# Reading a minibinder interface, side chain by side chain

The surface this binder covers is mostly helical. It runs from a proline-rich loop near the target's N-terminus, along a helix bearing a tryptophan and arginines, across a nonpolar patch, to a cluster of arginine and histidine side chains. The target is an HTH iclR-type domain-containing protein from Phenylobacterium, possibly just one domain of it.

Target sequence: MPPPTAEIAPGGAPARAVWRLIGTYMLRVAEELSRVGHLMDGIILFEVFRSNTEHWPPEVRGEEGTTAADMVPDTMRRPVTPGGVARRLGLPPETVRRHALRLVDRGLLARVPGGLILPAETLARQNVFPALAANAANLQRMMGALSQLGVLRLWDAEEAGDHGQEHAAAVG

Starting binder, a helical design of 77 residues: GSDDIDVLIGIVALAYIDFALTEMARVKRKSAGNPDDLDAQDAINFLDRLARRAIEENAKYLSDEDVERLYYDADNV

Predicted starting complex, target first:
């Protein structure tokens, strides 16, 4: 019996092709995150941004623009402590504090009462966002390839009996 | 069904392991093995934990052969 993860993914594609495609996208993300300096700098910046904004409604999260005038104000960004970042990432607190202090010194993060924010002014500068712009293209490329492999049809192909003819009698 | 979900879990876990090991190899090469490069060491430690966690938490979905191949490939790129 071949190992299940080495053979065929749902939808018929070779499993190795699928996980290599996903892994390739992840490597491209890591490359873009590293452009701010070191990989861990990029990871910590991203987690700060996520933590600052996770309480926003989805429509606010999706509508933030690329200029300071179009950005959500910094007062709506909930600060996160370096300890909070460390817990969310599973990193030692001293590792996070070292990277965060350097990012503050470089003007990429700001310290405010309650912790750290990624300020709107930093988000508006293009040299911080080349990674985000490239990420959208890489994600679209990955999703297109996954779609062509049929993996994204899993939920359609595996539904029991075409929704099971879920008549009232079948739901007994 | 649930069999297809189990297969997908294994595939996603392999993708995480592949990413972590490949990126770790890249960081090691860029730092030239310098133990005083703390940024490289932080990244290597994070990626090592990512790979080990993915293996441990998803062991029942993975074959030892596939995991061993990923380690071999990362060392020989």
């Amino acid at each position: 019996m071949p190992p299940p993860t080495a053979e065929i993914a749902p939808g018929g594609a070779p499993a190795r092709a699928v996980w290599r495609l996903i892994g390739t996208y992840m490597l491209r993300v890591a490359e873009e995150l590293s452009r701010v300096g070191h990989l861990m700098d990029g990871i910590i910046l991203f987690e700060v941004f996520r933590s600052n904004t996770e309480h926003w409604p989805p429509e606010v999260r999706g509508e933030e623009g690329t200029t300071a005038a179009d950005m959500v104000p910094d007062t709506m960004r909930r600060p996160v402590t370096p300890g909070g970042v460390a817990r969310r990432l599973g990193l030692p607190p001293e590792t996070v504090r070292r990277h965060a202090l350097r990012l503050v010194d470089r003007g990429l993060l700001a310290r405010v009462p309650g912790g750290l924010i990624l300020p709107a002014e930093t988000l508006a500068r293009q040299n911080v966002f080349p990674a985000l712009a490239a990420n959208a293209a890489n994600l679209q490329r990955m999703m297109g390839a996954l779609s062509q492999l049929g993996v994204l049809r899993l939920w359609d192909a595996e539904e029991a009996g075409d929704h099971g003819q879920e008549h009232a009698a079948a739901v007994g | 069904g649930s069999d297809d979900i189990d297969v997908l879990i294994g595939i996603v876990a392999l993708a995480y392991i592949d990413f972590a090991l490949t990126e770790m190899a890249r960081v090691k090469r860029k730092s030239a093995g310098n133990p005083d490069d703390l940024d490289a060491q932080d990244a290597i430690n994070f990626l090592d934990r990512l790979a080990r966690r993915a293996i441990e938490e998803n062991a029942k979905y993975l074959s030892d052969e596939d995991v061993e191949r990923l380690y071999y490939d990362a060392d020989n790129v």

The binder's first helix lies along target Pro10, Trp19, Met26 and Leu27. Its second reaches Met40 and Arg98, and its third sits by Arg16, Trp19 and Arg20. All structures and effects here come from computational prediction, not measurement. Each variant is made from, and compared with, the best design so far.

## 1. Leu70 to Ile

Changing binder Leu70 to Ile increases predicted affinity. Both side chains pack from the third helix against target Trp19, so the gain may come from how isoleucine's branching fits the ring. Binder Leu38 also picks up a contact with target Arg98. Ile70 is carried forward.

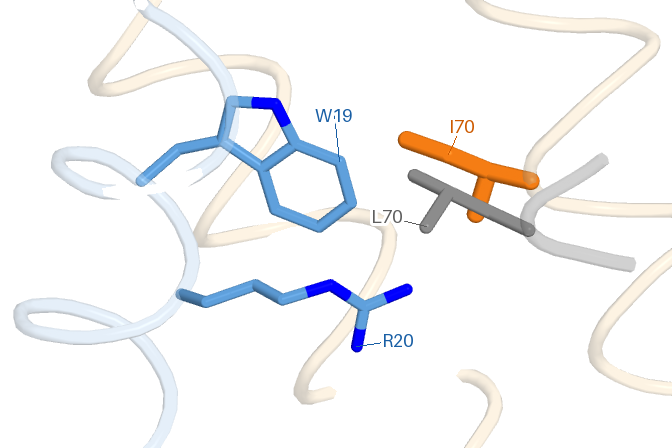
Leu70 to Ile beside target Trp19 and Arg20, with the old side chain gray, the new one orange and target residues blue. Dashes in these pictures mark polar contacts in a single prediction; the text goes by what most predictions agree on, which may be fewer bonds.

## 2. Arg69 to His

With His replacing binder Arg69, predicted affinity holds about steady. The arginine has no consistent partner in the best design so far, while histidine hydrogen-bonds to target Arg16. The bond may merely replace one with water, and the change is not kept.

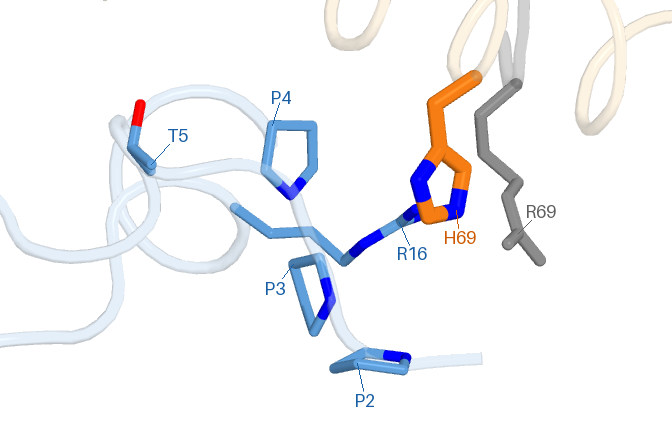
Arg69 to His, with target Arg16 and the stretch from Pro2 to Thr5.

## 3. Tyr16 to Phe

Binder Tyr16 becomes Phe, and predicted affinity decreases. Either ring packs from the first helix against target Met26, so the contacts do not explain why losing the hydroxyl matters. Tyr16 stays.

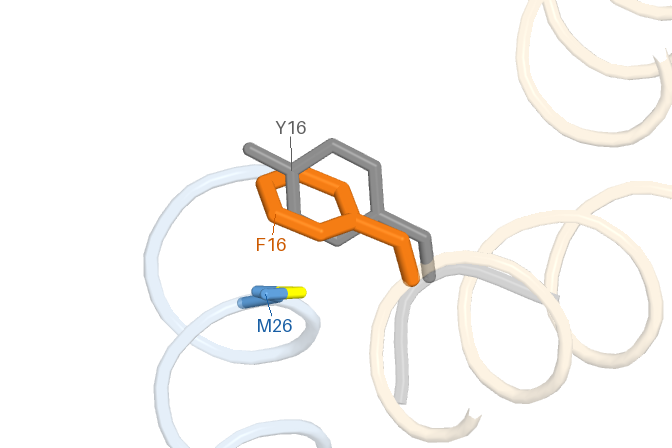
Tyr16 to Phe beside target Met26.

## 4. Ala43 to Gly

Changing binder Ala43 to Gly sharply decreases predicted affinity. Alanine rests on target Met40, which glycine hardly reaches. The binder shifts, and its Asp4 and Leu8 leave target Pro10. The methyl group probably both seats and stabilizes the second helix, and alanine is retained.

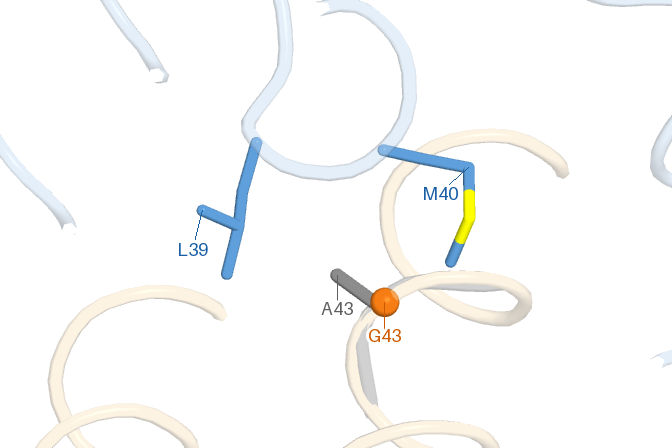
Ala43 to Gly near target Leu39 and Met40.

## 5. Arg49 to His, Glu65 to Ile

Together, binder Arg49 to His and Glu65 to Ile decrease predicted affinity. Arginine hydrogen-bonds to the backbone of target Gly90, whereas the shorter histidine only leans on that residue. Ile65 grazes target Pro4, and binder Leu38 loses target Arg98. The missing hydrogen bond is a plausible cause, but the changes cannot be separated. Both are dropped.

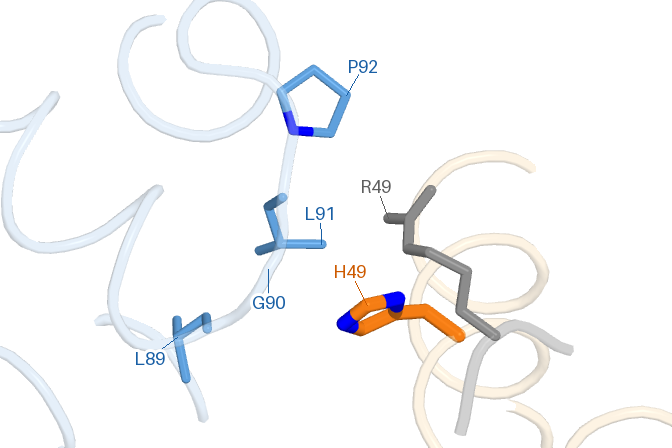
Arg49 to His beside target Leu89, Gly90, Leu91 and Pro92.

## 6. Leu38 to Phe, Leu47 to Met

Pairing Leu38 to Phe with Leu47 to Met, both in the binder's second helix, brings a large decrease in predicted affinity. Phe38 largely gives up leucine's packing on target Arg98, and Met47 only brushes target Leu39 and Ile43. Despite new contacts elsewhere, binder Val7 and Leu8 lose target Pro10, suggesting a disturbance across the interface. Neither change is kept.

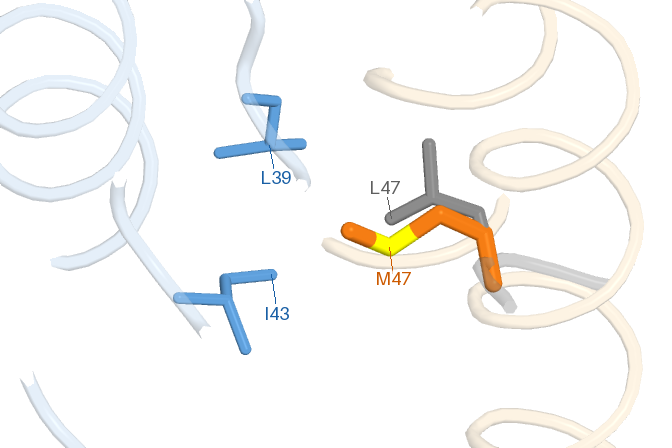
Leu47 to Met near target Leu39 and Ile43.

## 7. Ile11 to Asp

When binder Ile11 becomes Asp, predicted affinity decreases steeply. Isoleucine nestles among target Ala9, Ala15, Val18 and Trp19. Aspartate keeps only Ala15 and Val18, and the binder slides away from Pro10. Burying a charge in this nonpolar pocket is probably costly, so Ile11 remains.

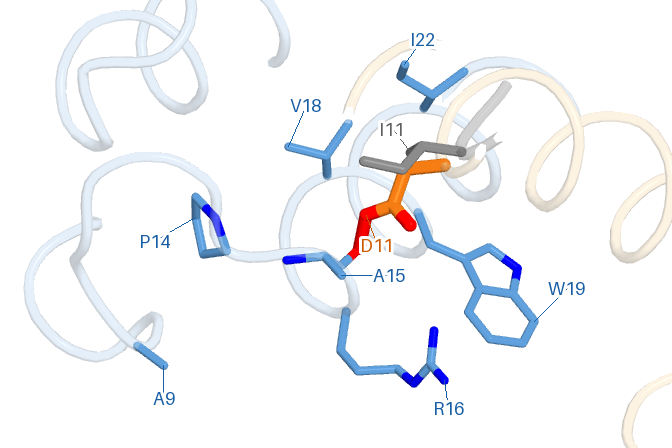
Ile11 to Asp among target residues including Ala9, Ala15, Val18 and Trp19.

## 8. Ala15 to Gly, Ser63 to Ala, Arg69 to Leu

Binder Ala15 to Gly, Ser63 to Ala and Arg69 to Leu jointly increase predicted affinity. Where alanine presses on target Trp19 and Ile22, glycine lightly skims those residues, Gly23 and Met26, perhaps letting the helices settle closer. Leu69 packs on target Arg16 and Trp19, removing a positive charge from a positive neighborhood, and Ala63 grazes target Pro4.

Binder Asp66 also meets target Trp19, and binder Asp73 regains its starting salt bridge to target Arg20. This variant cannot apportion the credit, and all three changes go forward.

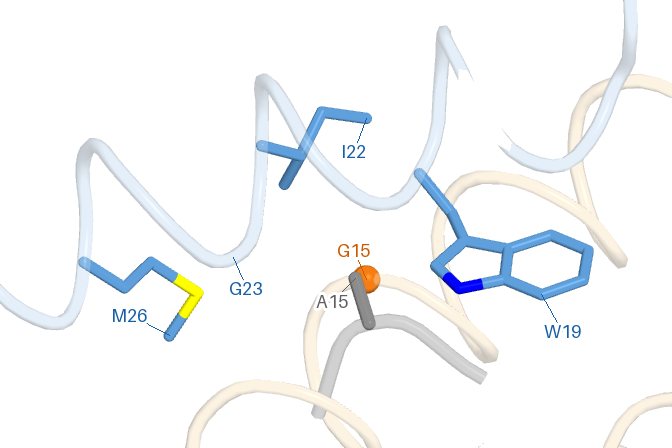
Ala15 to Gly facing target Trp19, Ile22, Gly23 and Met26.

## 9. Leu38 to Tyr

Changing binder Leu38 to Tyr leaves predicted affinity essentially unchanged. Tyrosine makes only glancing contact with target Arg98, suggesting that leucine's packing there contributes little. Leucine stays.

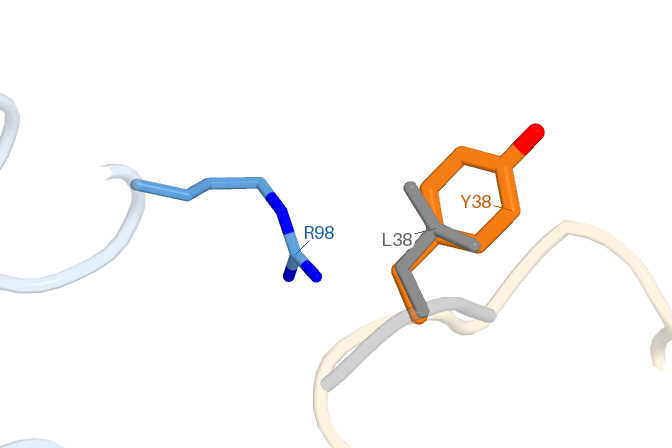
Leu38 to Tyr beside target Arg98.

## 10. Asp42 to Phe, Leu47 to Phe, Asp66 to Leu

With binder Asp42 and Leu47 both changed to Phe and Asp66 to Leu, predicted affinity decreases greatly. No reliable binding arrangement emerges, so the new contacts are unknown. Asp42 had packed on target Thr95, formed a salt bridge with Arg98 and hydrogen-bonded to His99, polar bonds that phenylalanine cannot reproduce. Leu47 had skimmed target Leu39, and Asp66 had rested on Trp19. Any of the changes could contribute, and none is kept.

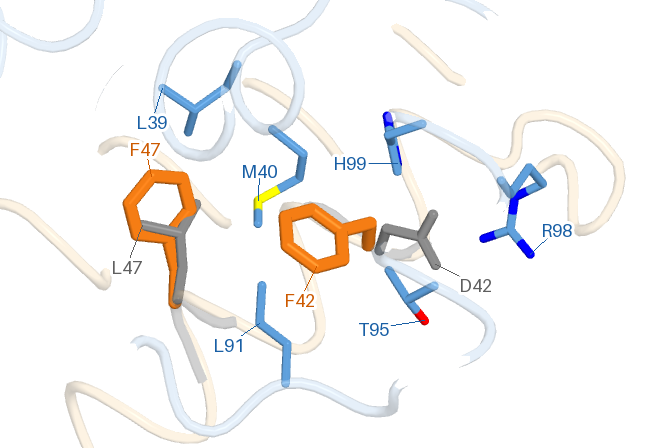
Asp42 to Phe and Leu47 to Phe, laid onto the earlier design's pose, with target Leu39, Met40, Thr95, Arg98 and His99.

## 11. Leu38 to Glu

Binder Leu38 to Glu makes no appreciable difference to predicted affinity. Packing on target Arg98 gives way to a salt bridge, whose benefit may be offset by stripping water from the charges. The change is not adopted.

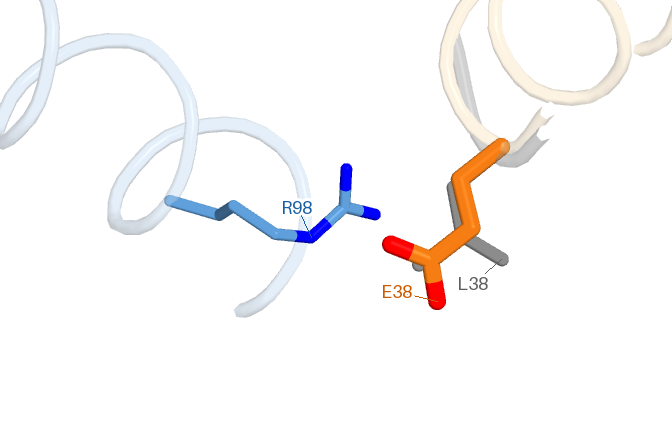
Leu38 to Glu beside target Arg98.

## 12. Ile5 to Glu, Leu14 to Lys

Changing Ile5 to Glu and Leu14 to Lys in the binder's first helix increases predicted affinity. Lysine's hydrocarbon stem preserves the packing on target Trp19, while its charged tip adds a salt bridge to target Glu7. Binder Asp4 gains contact with target Leu154, although binder Asp66 now sits near the like charge of Glu7.

Position 5 has no consistent target contact before or after, making Lys14 the likelier contributor, though it is not tested alone. Both changes are kept.

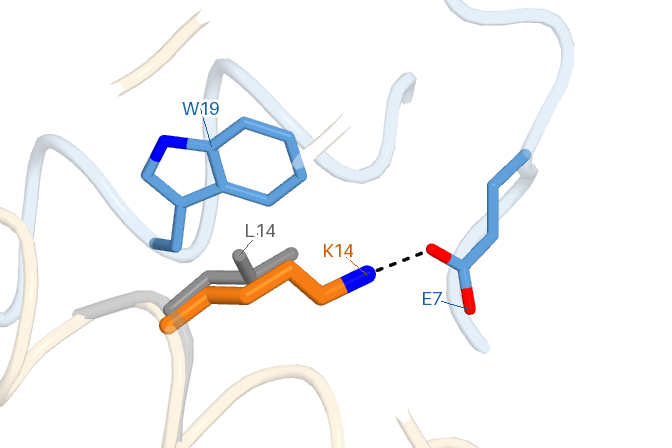
Leu14 to Lys with target Glu7 and Trp19.

## 13. Gly15 to Ala

Returning binder Gly15 to Ala decreases predicted affinity by a wide margin. The methyl group again packs on target Trp19 and Ile22, but binder Asp4 loses target Leu154. It may act as a wedge between the helices. This single change shows that glycine matters in the present design, and it stays.

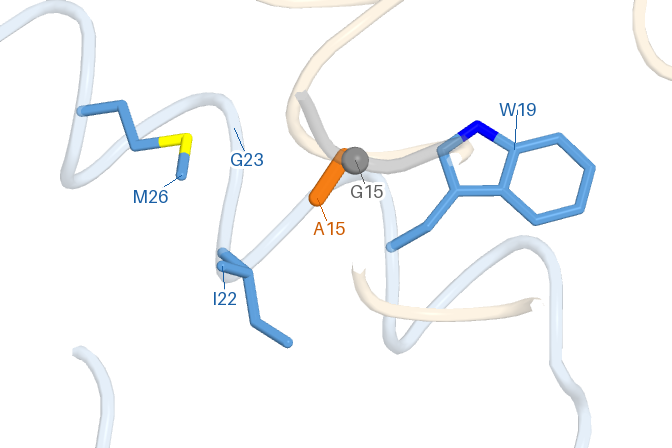
Gly15 to Ala facing target Trp19, Ile22, Gly23 and Met26.

## 14. Leu38 to Glu, Lys60 to Pro

Combining binder Leu38 to Glu with Lys60 to Pro leaves predicted affinity about level. Glu38 again trades packing for a salt bridge with target Arg98, and neither residue at position 60 engages the target consistently. Both changes are set aside.

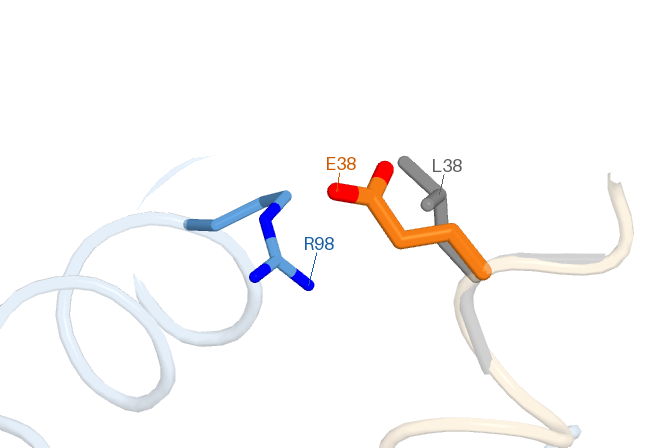
Leu38 to Glu with target Arg98.

## 15. Leu47 to Phe, Glu68 to Asp

Binder Leu47 to Phe and Glu68 to Asp together cause a steep decrease in predicted affinity, with no dependable placement of the binder. Leu47 had only skimmed target Leu39, and Glu68 had no regular target partner. Phe47 also appears in variant 10, so crowding by its ring is a reasonable but unproven explanation. Neither change goes forward.

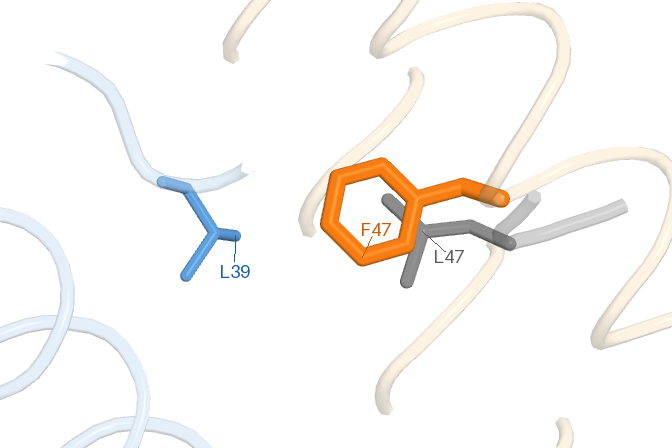
Leu47 to Phe near target Leu39.

## 16. Tyr16 to Trp, Leu38 to Asn

When binder Tyr16 becomes Trp and Leu38 becomes Asn, predicted affinity decreases drastically. The old side chains packed on target Met26 and Arg98, respectively, and the new complex is too uncertain to read. Since position 38 tolerates Tyr and Glu, suspicion falls more on the bulky tryptophan. The pair is discarded.

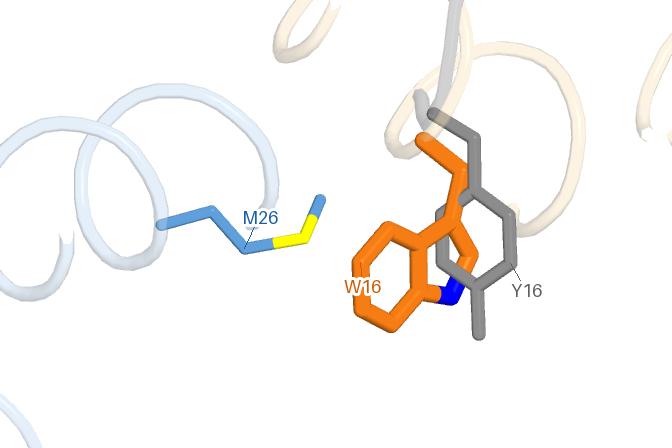
Tyr16 to Trp beside target Met26.

## 17. Asp4 to Pro, Leu8 to Asn, Leu69 to Glu

Changing binder Asp4 to Pro, Leu8 to Asn and Leu69 to Glu greatly decreases predicted affinity. Positions 4 and 8 both let go of target Pro10 and Leu154. Binder Ile11 also loses target Ala9, and binder Lys14 loses target Glu7. Glu69 swaps packing on target Arg16 for a salt bridge, which apparently cannot make up for a loosened first helix. None of the changes is kept.

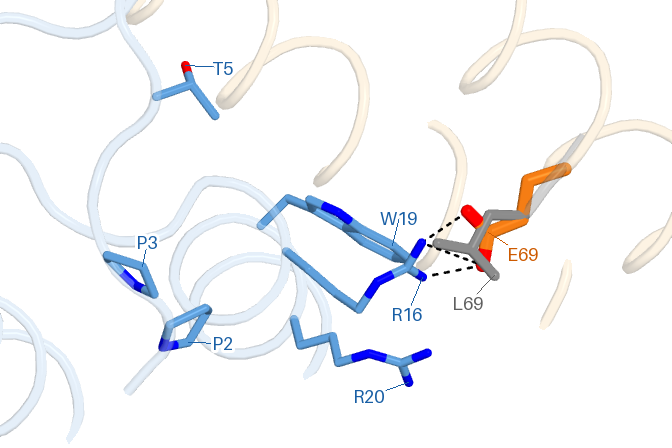
Leu69 to Glu with target residues including Arg16, Trp19 and Arg20.

## 18. Ile70 to Tyr

With Tyr in place of binder Ile70, predicted affinity decreases sharply. Isoleucine packs on target Trp19, whereas the tyrosine variant yields no trustworthy complex. The space probably accommodates Leu or Ile but not a large aromatic ring. Ile70 stays.

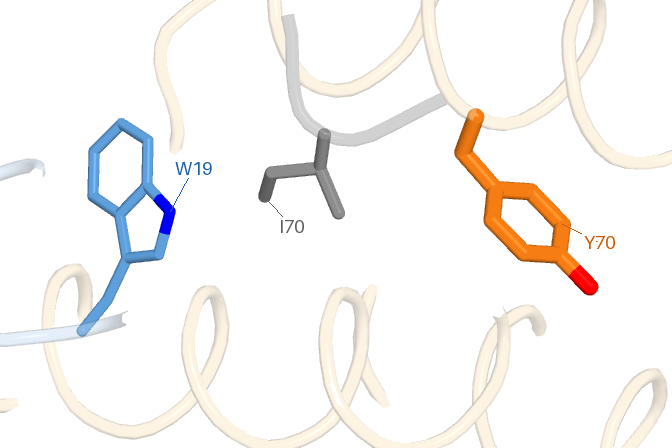
Ile70 to Tyr, laid onto the earlier design's pose, beside target Trp19.

## The resulting design

The best design overall is variant 12, carrying Ile5 to Glu, Leu14 to Lys, Ala15 to Gly, Ser63 to Ala, Arg69 to Leu and Leu70 to Ile. Its predicted affinity is far higher than that of the starting binder, and its interface is modelled with confidence.

Final sequence: GSDDEDVLIGIVAKGYIDFALTEMARVKRKSAGNPDDLDAQDAINFLDRLARRAIEENAKYLADEDVELIYYDADNV

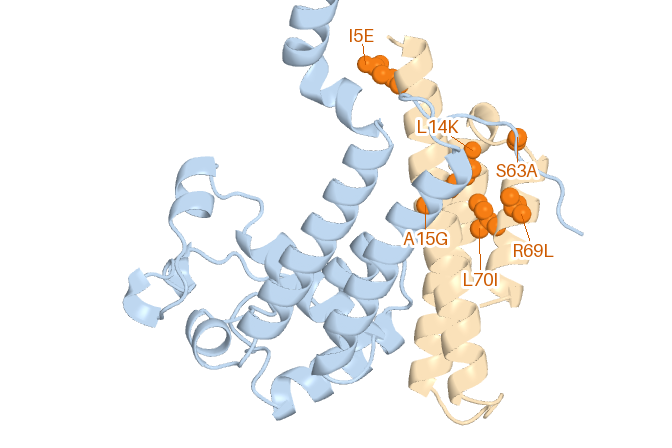
The whole final complex, with the target pale blue, the binder pale orange and side chains that differ from the start as orange spheres.

## What this target wants

The predictions favor a close fit around target Trp19: nonpolar Ile at binder position 11, Gly at 15 and a compact branched side chain at 70. Lys14 reaching target Glu7 and Leu69 lying on target Arg16 also appear suitable, though each arrives with other changes.

Elsewhere, they favor keeping binder Asp4 and Leu8 against target Pro10 and Leu154, Tyr16 on target Met26 and Ala43 near target Met40. The modelled interface also uses binder Phe19 and Phe46 on the nonpolar patch, and binder Asp39, Asp42 and Asp73 against target arginines, although none of these is tested alone. Binder position 38 accepts Leu, Tyr or Glu about equally.

The predictions disfavor a charge at binder position 11, even a methyl group at 15, Phe at 16, Gly at 43 and a bulky ring at 70. Less certainly, they argue against replacing Leu47 or Arg49, or putting Trp at 16. On this surface, preserving snug packing is favored over simply adding a hydrogen bond or salt bridge.